Side-chain substitutions in a minibinder against bS18 acetyltransferase

The target was the [ribosomal protein bS18]-alanine N-acetyltransferase from Eubacteriales. The site spanned several β-strands, with neighbouring loops and part of a helix, and mixed hydrophobic patches with acidic and basic side chains. All structures were modelled, and their effects on binding are estimates that no experiment has checked.

Target sequence: MKWKVRKAALSDLESIVRIDRASHAIPWPQEALGDCITGREAILILVCRQDMPGAPAGFAAGRFLSGEFEILNIAVTPKRRNRGLGHLLMDGLREEAVRRGCHTWILEVREGNLAARHLYESCGFVEVGKRRGYYADTGEAAILMAGRLSGDLEE

Starting 72-residue binder, the first lead: MDFEKMTLREQQRYEQANPAYFAFHMSRARRRGRSIAARLYLEGRNSTDGLTPEEREVYEAFARNAELRRAR

Predicted complex (target, then binder):
Amino acid sequence: MKWKVRKAALSDLESIVRIDRASHAIPWPQEALGDCITGREAILILVCRQDMPGAPAGFAAGRFLSGEFEILNIAVTPKRRNRGLGHLLMDGLREEAVRRGCHTWILEVREGNLAARHLYESCGFVEVGKRRGYYADTGEAAILMAGRLSGDLEE
Amino acid sequence: MDFEKMTLREQQRYEQANPAYFAFHMSRARRRGRSIAARLYLEGRNSTDGLTPEEREVYEAFARNAELRRAR
């Protein structure tokens, strides 16, 4: 079974909304997800089976700002978790960010979302700070994480 | 709504009230303060020397409500 990452189109929006609602306690409005698909300063990518490109199992969204890439949202449908799809999405975002000239990437994540934090650490993110009481629904801190996008060139 | 014209304090209050909408509409100033904090950490810097007055202002507003780790 082969998995592929591709950029989203507006025709994917209903599926993306469904994944987001299944994955997050406070999902994004549909308009915000659509703006990431069409926005010039944003990107939304999907992970699908190669033989089922119209049935995404996950997505990731990010935003560009002057050499920095911010990861805004990432989700994998619950039934497909723990199969490396998060890493595929992170690799896809890294590729797009590097192609756009970004050298740093950042995100914020719930303190209690240990699975996501472990994923990000495996991608080279480190914790740089936190904001106590940031998430209104749980009172959790937001953990600020950052990493260098490759400079994959030599040392 | 024009987040870019709000003060950082007004943006913080709005964020607390509207978390589901915040991630997409975060102002440039808030993003810059956070980005400066991340950049300083990744560069191994623990001071604001070399920041412009505007950069220092947005960084300090962010740092006031965050617990930032010391670099290295």

Variant 1. A23G removed the methyl group of a helix 2 alanine that only grazed target Arg63 and Leu72. The substitution was predicted to be advantageous and became the current lead. Glycine kept the same faint contacts, while binder Phe22 gained packing against target Tyr134. These small differences did not clearly explain the gain.

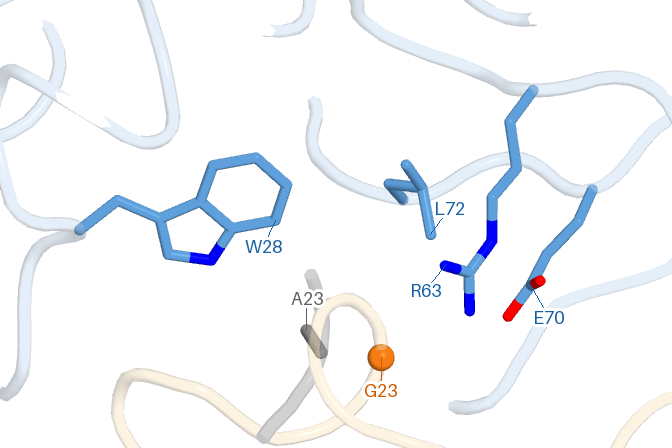
A23G near target Trp28, Arg63, Glu70 and Leu72, with the old side chain gray, the new one orange and target residues blue. Throughout, dashed lines are the polar contacts of just the one model drawn; the text follows the consensus of the predictions, so the two can differ.

Variant 2. P19I replaced a helix 2 proline that had no persistent target contact. Predicted affinity decreased, and proline was kept. Isoleucine packed against target Tyr135, but the binder shifted, its Tyr21 gaining contact with target Trp28 and its Phe24 losing target Asp35. The branched side chain may have been hard to accommodate in the earlier pose.

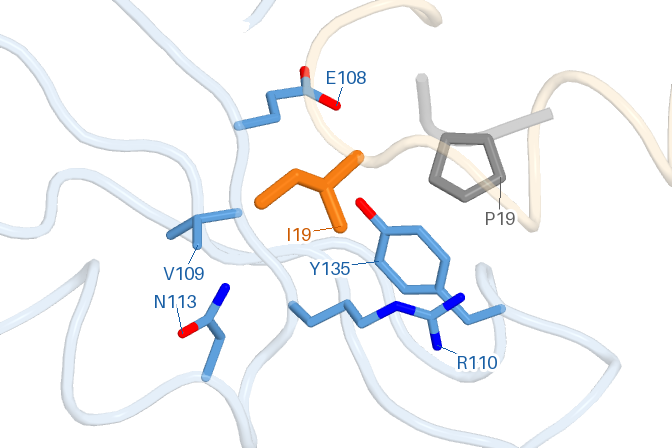
P19I near target Glu108, Arg110 and Tyr135, with the old binder laid onto the new pose.

Variant 3. A66W enlarged a loop residue that rested against target Arg131. This variant was expected to be a stronger binder and took over as the current lead. Tryptophan lay across target Glu108, Gly129, Lys130, Arg131, Ala142 and Leu144, and binder Asn65 also reached Arg131. The broad indole ring probably covered surface that alanine left exposed, outweighing losses that included binder Phe22's contact with target Tyr134.

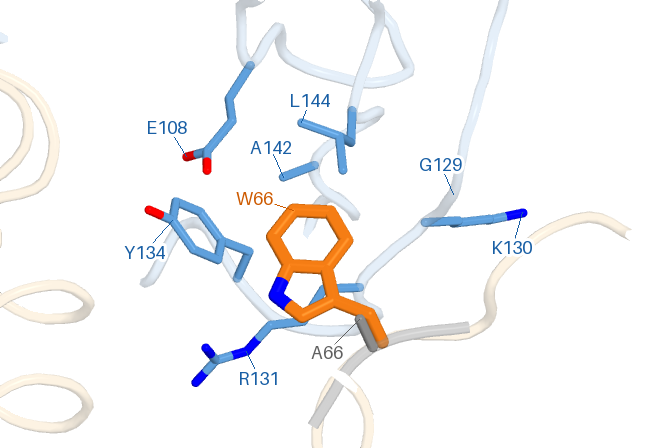
A66W among target Glu108, Gly129, Lys130, Arg131, Ala142 and Leu144.

Variant 4. A20K and W66D were combined, replacing a helix 2 alanine that packed against target Trp28 and the newly installed loop tryptophan. The pair was predicted to be severely damaging and was dropped. The pose moved, Lys20 found no lasting contact, and Asp66 retained only target Arg131, forming a salt bridge with it. Lost packing at either position could have been responsible.

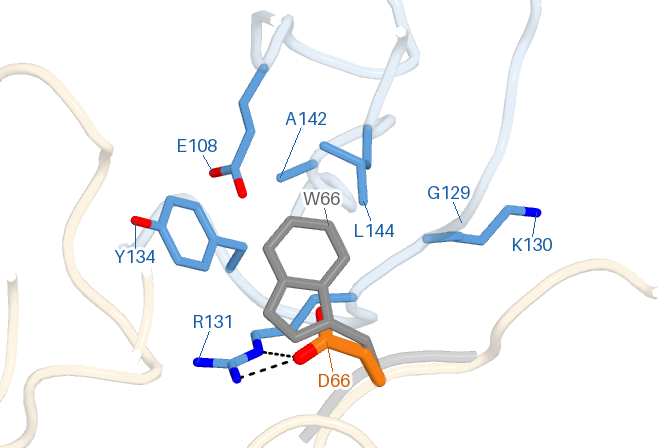
W66D among target Glu108, Lys130, Arg131, Ala142 and Leu144.

Variant 5. A17E changed a helix 1 residue with no regular target contact, and S35A removed a helix 3 hydroxyl that hydrogen-bonded to target Glu68. Predicted affinity increased, and both were carried forward. Glu17 brushed target Ile26, and Ala35 packed against target Glu68. Binder Arg31 gained a salt bridge to target Glu70 and a hydrogen bond to the backbone of target Phe64. Better seating of helix 3 may have helped, but neither substitution could be credited alone.

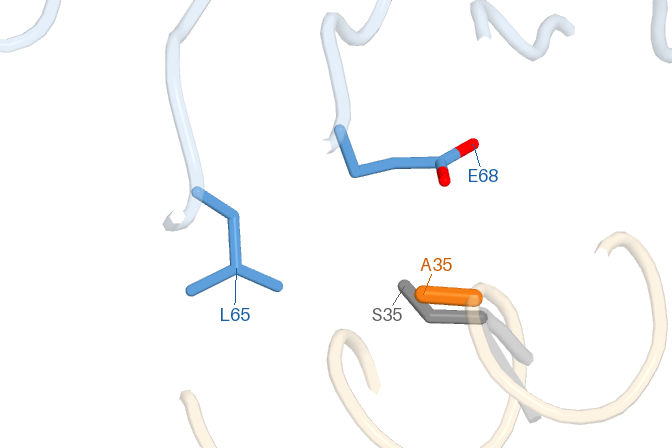
S35A beside target Leu65 and Glu68.

Variant 6. P19S revisited the helix 2 proline, which in the current lead packed against target Ile26 and Tyr135. It was predicted to be tolerated without benefit, so the lead stood. Serine only skimmed target Tyr134 and Tyr135. Proline's packing therefore seemed dispensable, and a small residue appeared to fit more easily than isoleucine had.

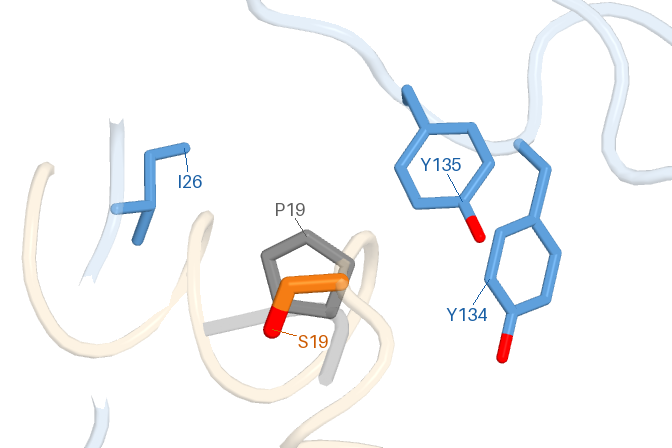
P19S near target Ile26, Tyr134 and Tyr135.

Variant 7. F24L replaced a helix 2 ring that packed against target Trp28, Asp35, Cys36 and Leu72. Predicted affinity was about the same, and phenylalanine stayed. Leucine packed against target Ala32 instead and preserved the backbone hydrogen bond to target Arg63. That bond and some hydrophobic contact were apparently sufficient.

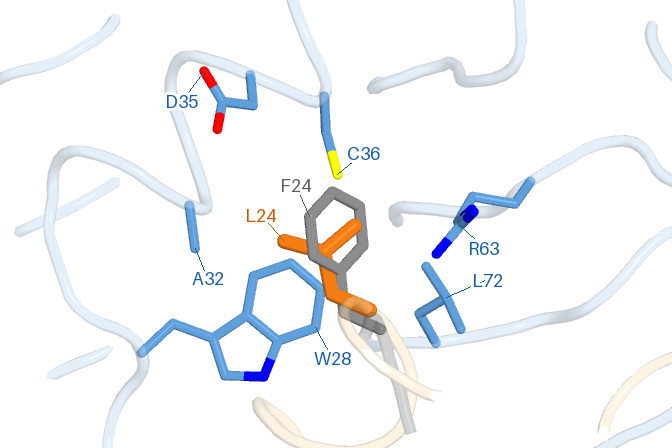
F24L among target Trp28, Ala32, Asp35, Cys36, Arg63 and Leu72.

Variant 8. L42N put an amide in place of a helix 3 leucine lying against target Thr104, Ala146 and Gly147. The variant was expected to be a weaker binder and was set aside. Asparagine kept the backbone hydrogen bond to target Arg148 and packed against that residue, but left the leucine's patch. This surface of small residues probably favoured a nonpolar cover.

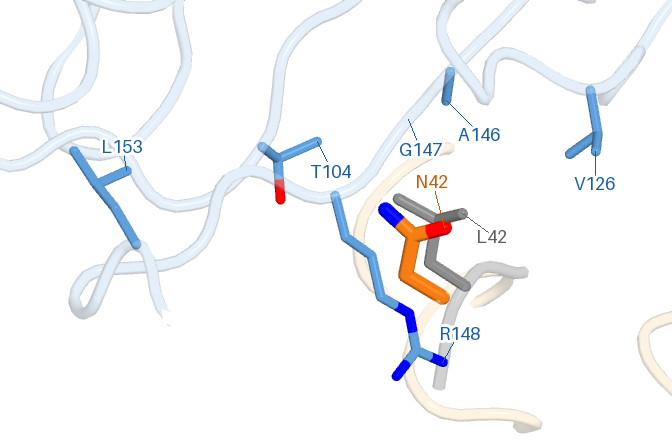
L42N near target Thr104, Ala146, Gly147 and Arg148.

Variant 9. R34M neutralised a helix 3 arginine that formed salt bridges with target Glu70 and Glu108, packed against target Ile106 and Leu144, and sat near the like-charged target Arg63. The change was predicted to be damaging and was not kept. Methionine preserved the packing but not the salt bridges, and binder Arg31 also lost its bonds to target Glu70 and Phe64. Although binder Arg30 picked up target Glu108, the acidic pair seemed to need a positive charge at position 34.

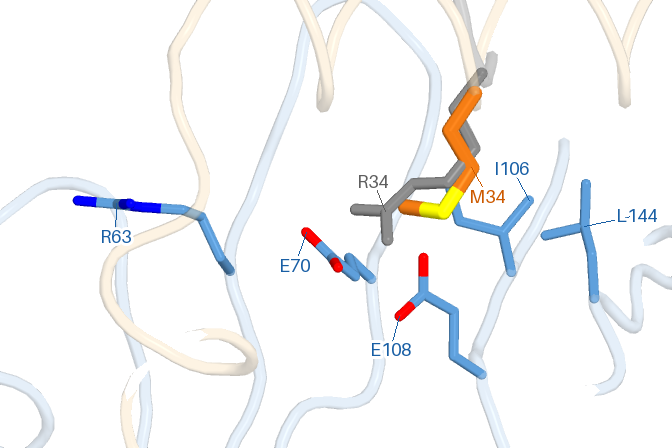
R34M among target Arg63, Glu70, Ile106, Glu108 and Leu144.

Variant 10. Y14A, at a helix 1 position with no sustained target contact, was paired with P19S, at the proline touching target Ile26 and Tyr135. Predicted affinity held level, leaving the lead in place. The pose shifted, with Ser19 grazing target Glu108 and Tyr135 and Ala14 still unengaged. Neither original side chain appeared essential.

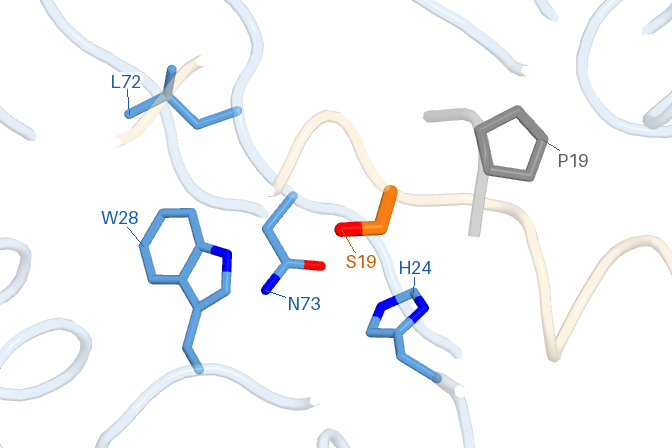
P19S with target His24, Trp28, Leu72 and Asn73, the old binder laid onto the new pose.

Variant 11. Y14A alone shortened the same noncontacting tyrosine. It was predicted to be tolerated but offered no reason to change the lead. Alanine likewise made no steady contact, consistent with a position outside the working interface.

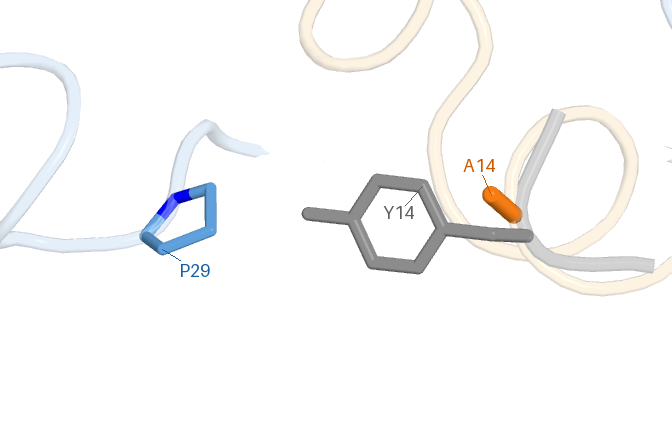
Y14A near target Pro29.

Variant 12. Y41F removed the hydroxyl from a helix 3 ring resting on target Val126 and Val128. The variant was expected to bind about as well as the lead and was not adopted. Phenylalanine covered both valines, suggesting that the ring supplied the useful contact. Binder Arg69 exchanged its salt bridge with target Glu127 for a hydrogen bond to that residue's backbone.

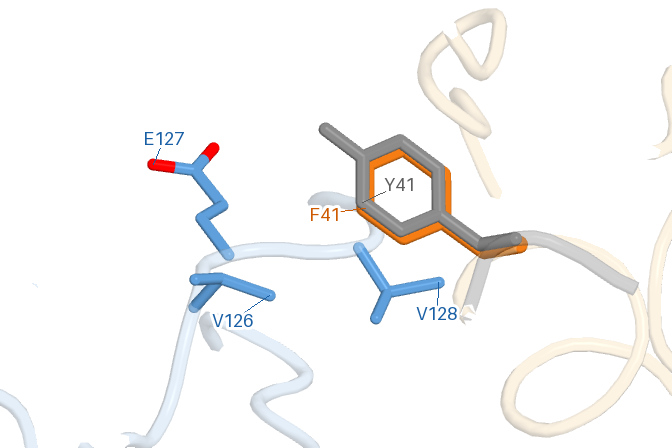
Y41F beside target Val126, Glu127 and Val128.

Variant 13. Q12E added a negative charge at a helix 1 position that did not engage the target. The predicted effect was neutral, and glutamine remained. Glutamate also stayed clear of the target. Binder Arg69 again lost its salt bridge to target Glu127, at no evident cost.

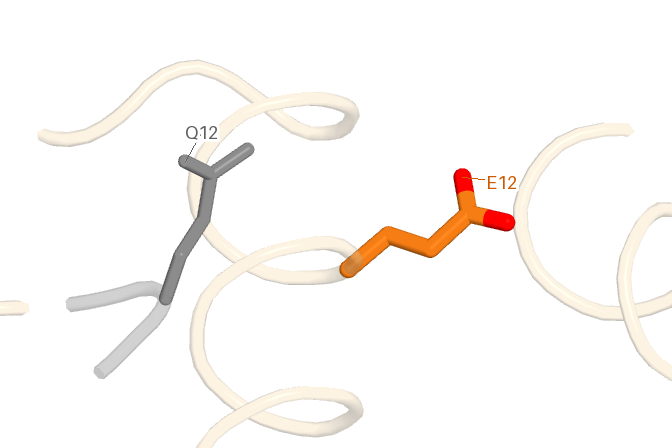
Q12E, with the old binder laid onto the new pose and no target residue close enough to draw.

Variant 14. Q16D replaced a helix 1 glutamine in marginal contact with target Ala136. Predicted affinity barely moved, so the lead was unchanged. Aspartate just reached target Arg131, and binder Arg28 gained a salt bridge to target Glu41. Both may have been too peripheral to matter.

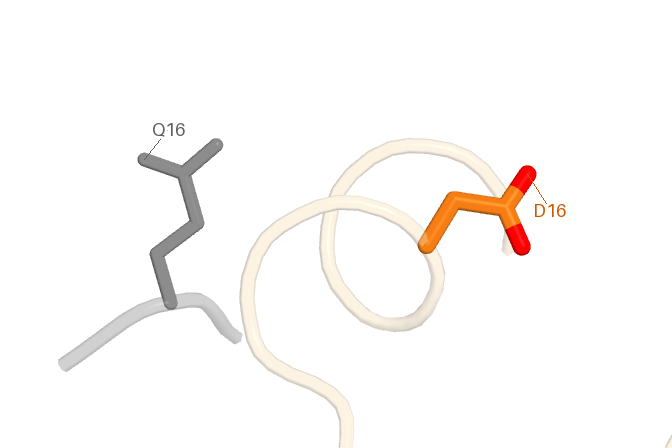
Q16D, with the old binder laid onto the new pose and no target residue near enough to be shown.

Variant 15. R69K altered a loop residue that packed against target Glu127 and Val128, formed a salt bridge with the former and shared a backbone hydrogen bond with the latter. It was predicted to be tolerated, though it was not carried forward. Lysine kept the packing and backbone bond but lost the salt bridge, further suggesting that this charge pair was optional.

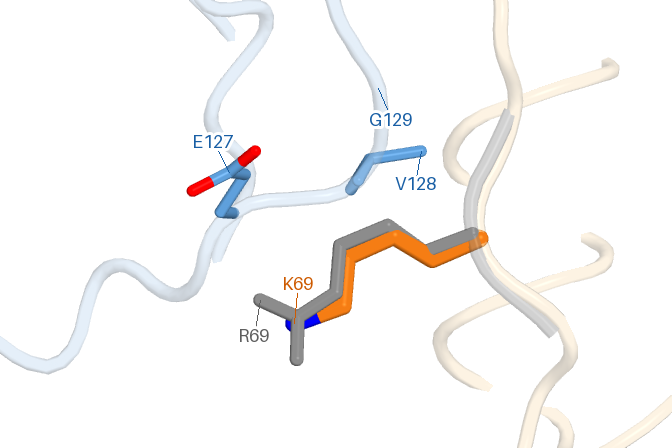
R69K beside target Glu127, Val128 and Gly129.

Variant 16. W66A restored the original alanine in place of the loop tryptophan spanning target Glu108, Gly129 to Arg131, Ala142 and Leu144. Predicted affinity decreased, and tryptophan was retained. Alanine touched only target Arg131, and binder Asn65 lost its contact there. This single reversal mirrored variant 3 and supported the value of a large ring on this patch.

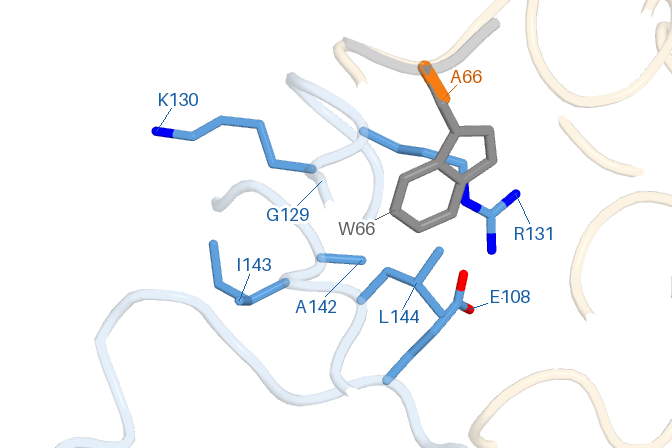
W66A among target Glu108, Gly129, Lys130, Arg131, Ala142 and Leu144.

Variant 17. E17D shortened the helix 1 glutamate that lightly touched target Ile26. No appreciable change in affinity was predicted, and glutamate stayed. Aspartate had no consistent contact, so the touch on Ile26 probably contributed little. Because both residues are acidic, a role for the charge remained open.

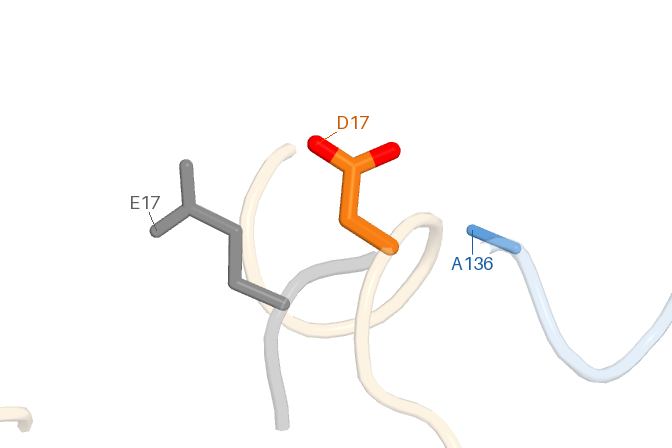
E17D near target Ala136.

Variant 18. L68N replaced a loop leucine that made only glancing contact with target Val128, Gly129 and Leu144. The variant was expected to be a much weaker binder and was discarded. Asparagine still grazed Val128 and Gly129 but not Leu144, too small a difference to explain the drop. Leucine may have supported the loop between binder Glu67 and Arg69, whose backbones bonded to target Lys130 and Val128, respectively.

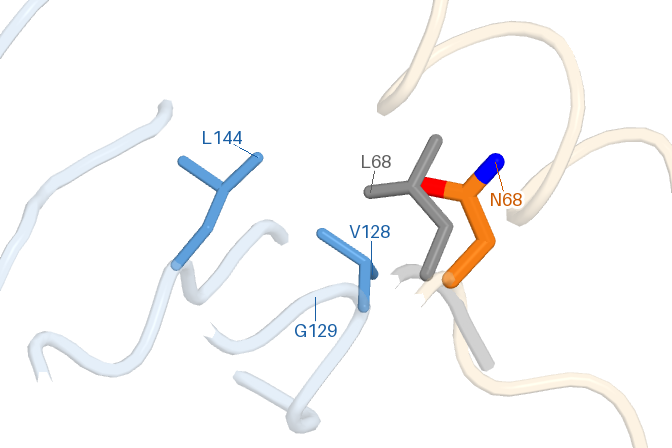
L68N near target Val128, Gly129 and Leu144.

Variant 19. N65Q lengthened a helix 4 amide that packed against target Arg131. It was predicted to be tolerated, with no gain over the lead. Glutamine kept the packing and added a hydrogen bond to Arg131, while binder Arg28 paired with target Glu41. Competition from water may have limited the value of these polar contacts.

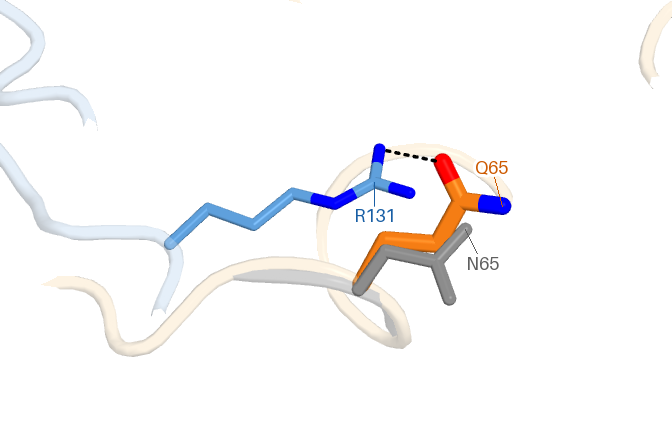
N65Q beside target Arg131.

The best design overall was variant 5, carrying A17E, A23G, S35A and A66W. It was expected to be a much stronger binder than the starting design, and its interface was modelled with confidence.

Final binder sequence: MDFEKMTLREQQRYEQENPAYFGFHMSRARRRGRAIAARLYLEGRNSTDGLTPEEREVYEAFARNWELRRAR

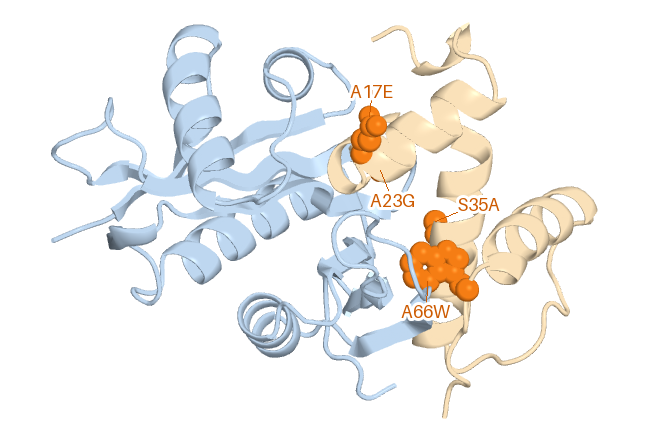
The final complex, with the target pale blue, the binder pale orange and side chains that differ from the start shown as orange spheres.

Against this target, the predictions favoured nonpolar coverage of the strands together with a well-placed positive charge. The best-supported binder choices were tryptophan at 66 over the patch around target Arg131 and Leu144, leucine at 42 over target Thr104, Ala146 and Gly147, and arginine at 34 bridging target Glu70 and Glu108. Leucine at 68 was also strongly favoured despite its slight contact, beside the backbone bonds from binder positions 67 and 69.

Binder position 41 accepted either tyrosine or phenylalanine over the target valines, and position 24 either phenylalanine or leucine. Glycine at 23 was preferred to alanine, whereas Ala35 and Glu17 were supported only as a pair. The tested changes at 12, 14, 16, 65 and 69 made little difference. The predictions argued against asparagine at 42 or 68, a neutral methionine at 34, alanine at 66, a bulky isoleucine at 19, and the combination of Lys20 with Asp66.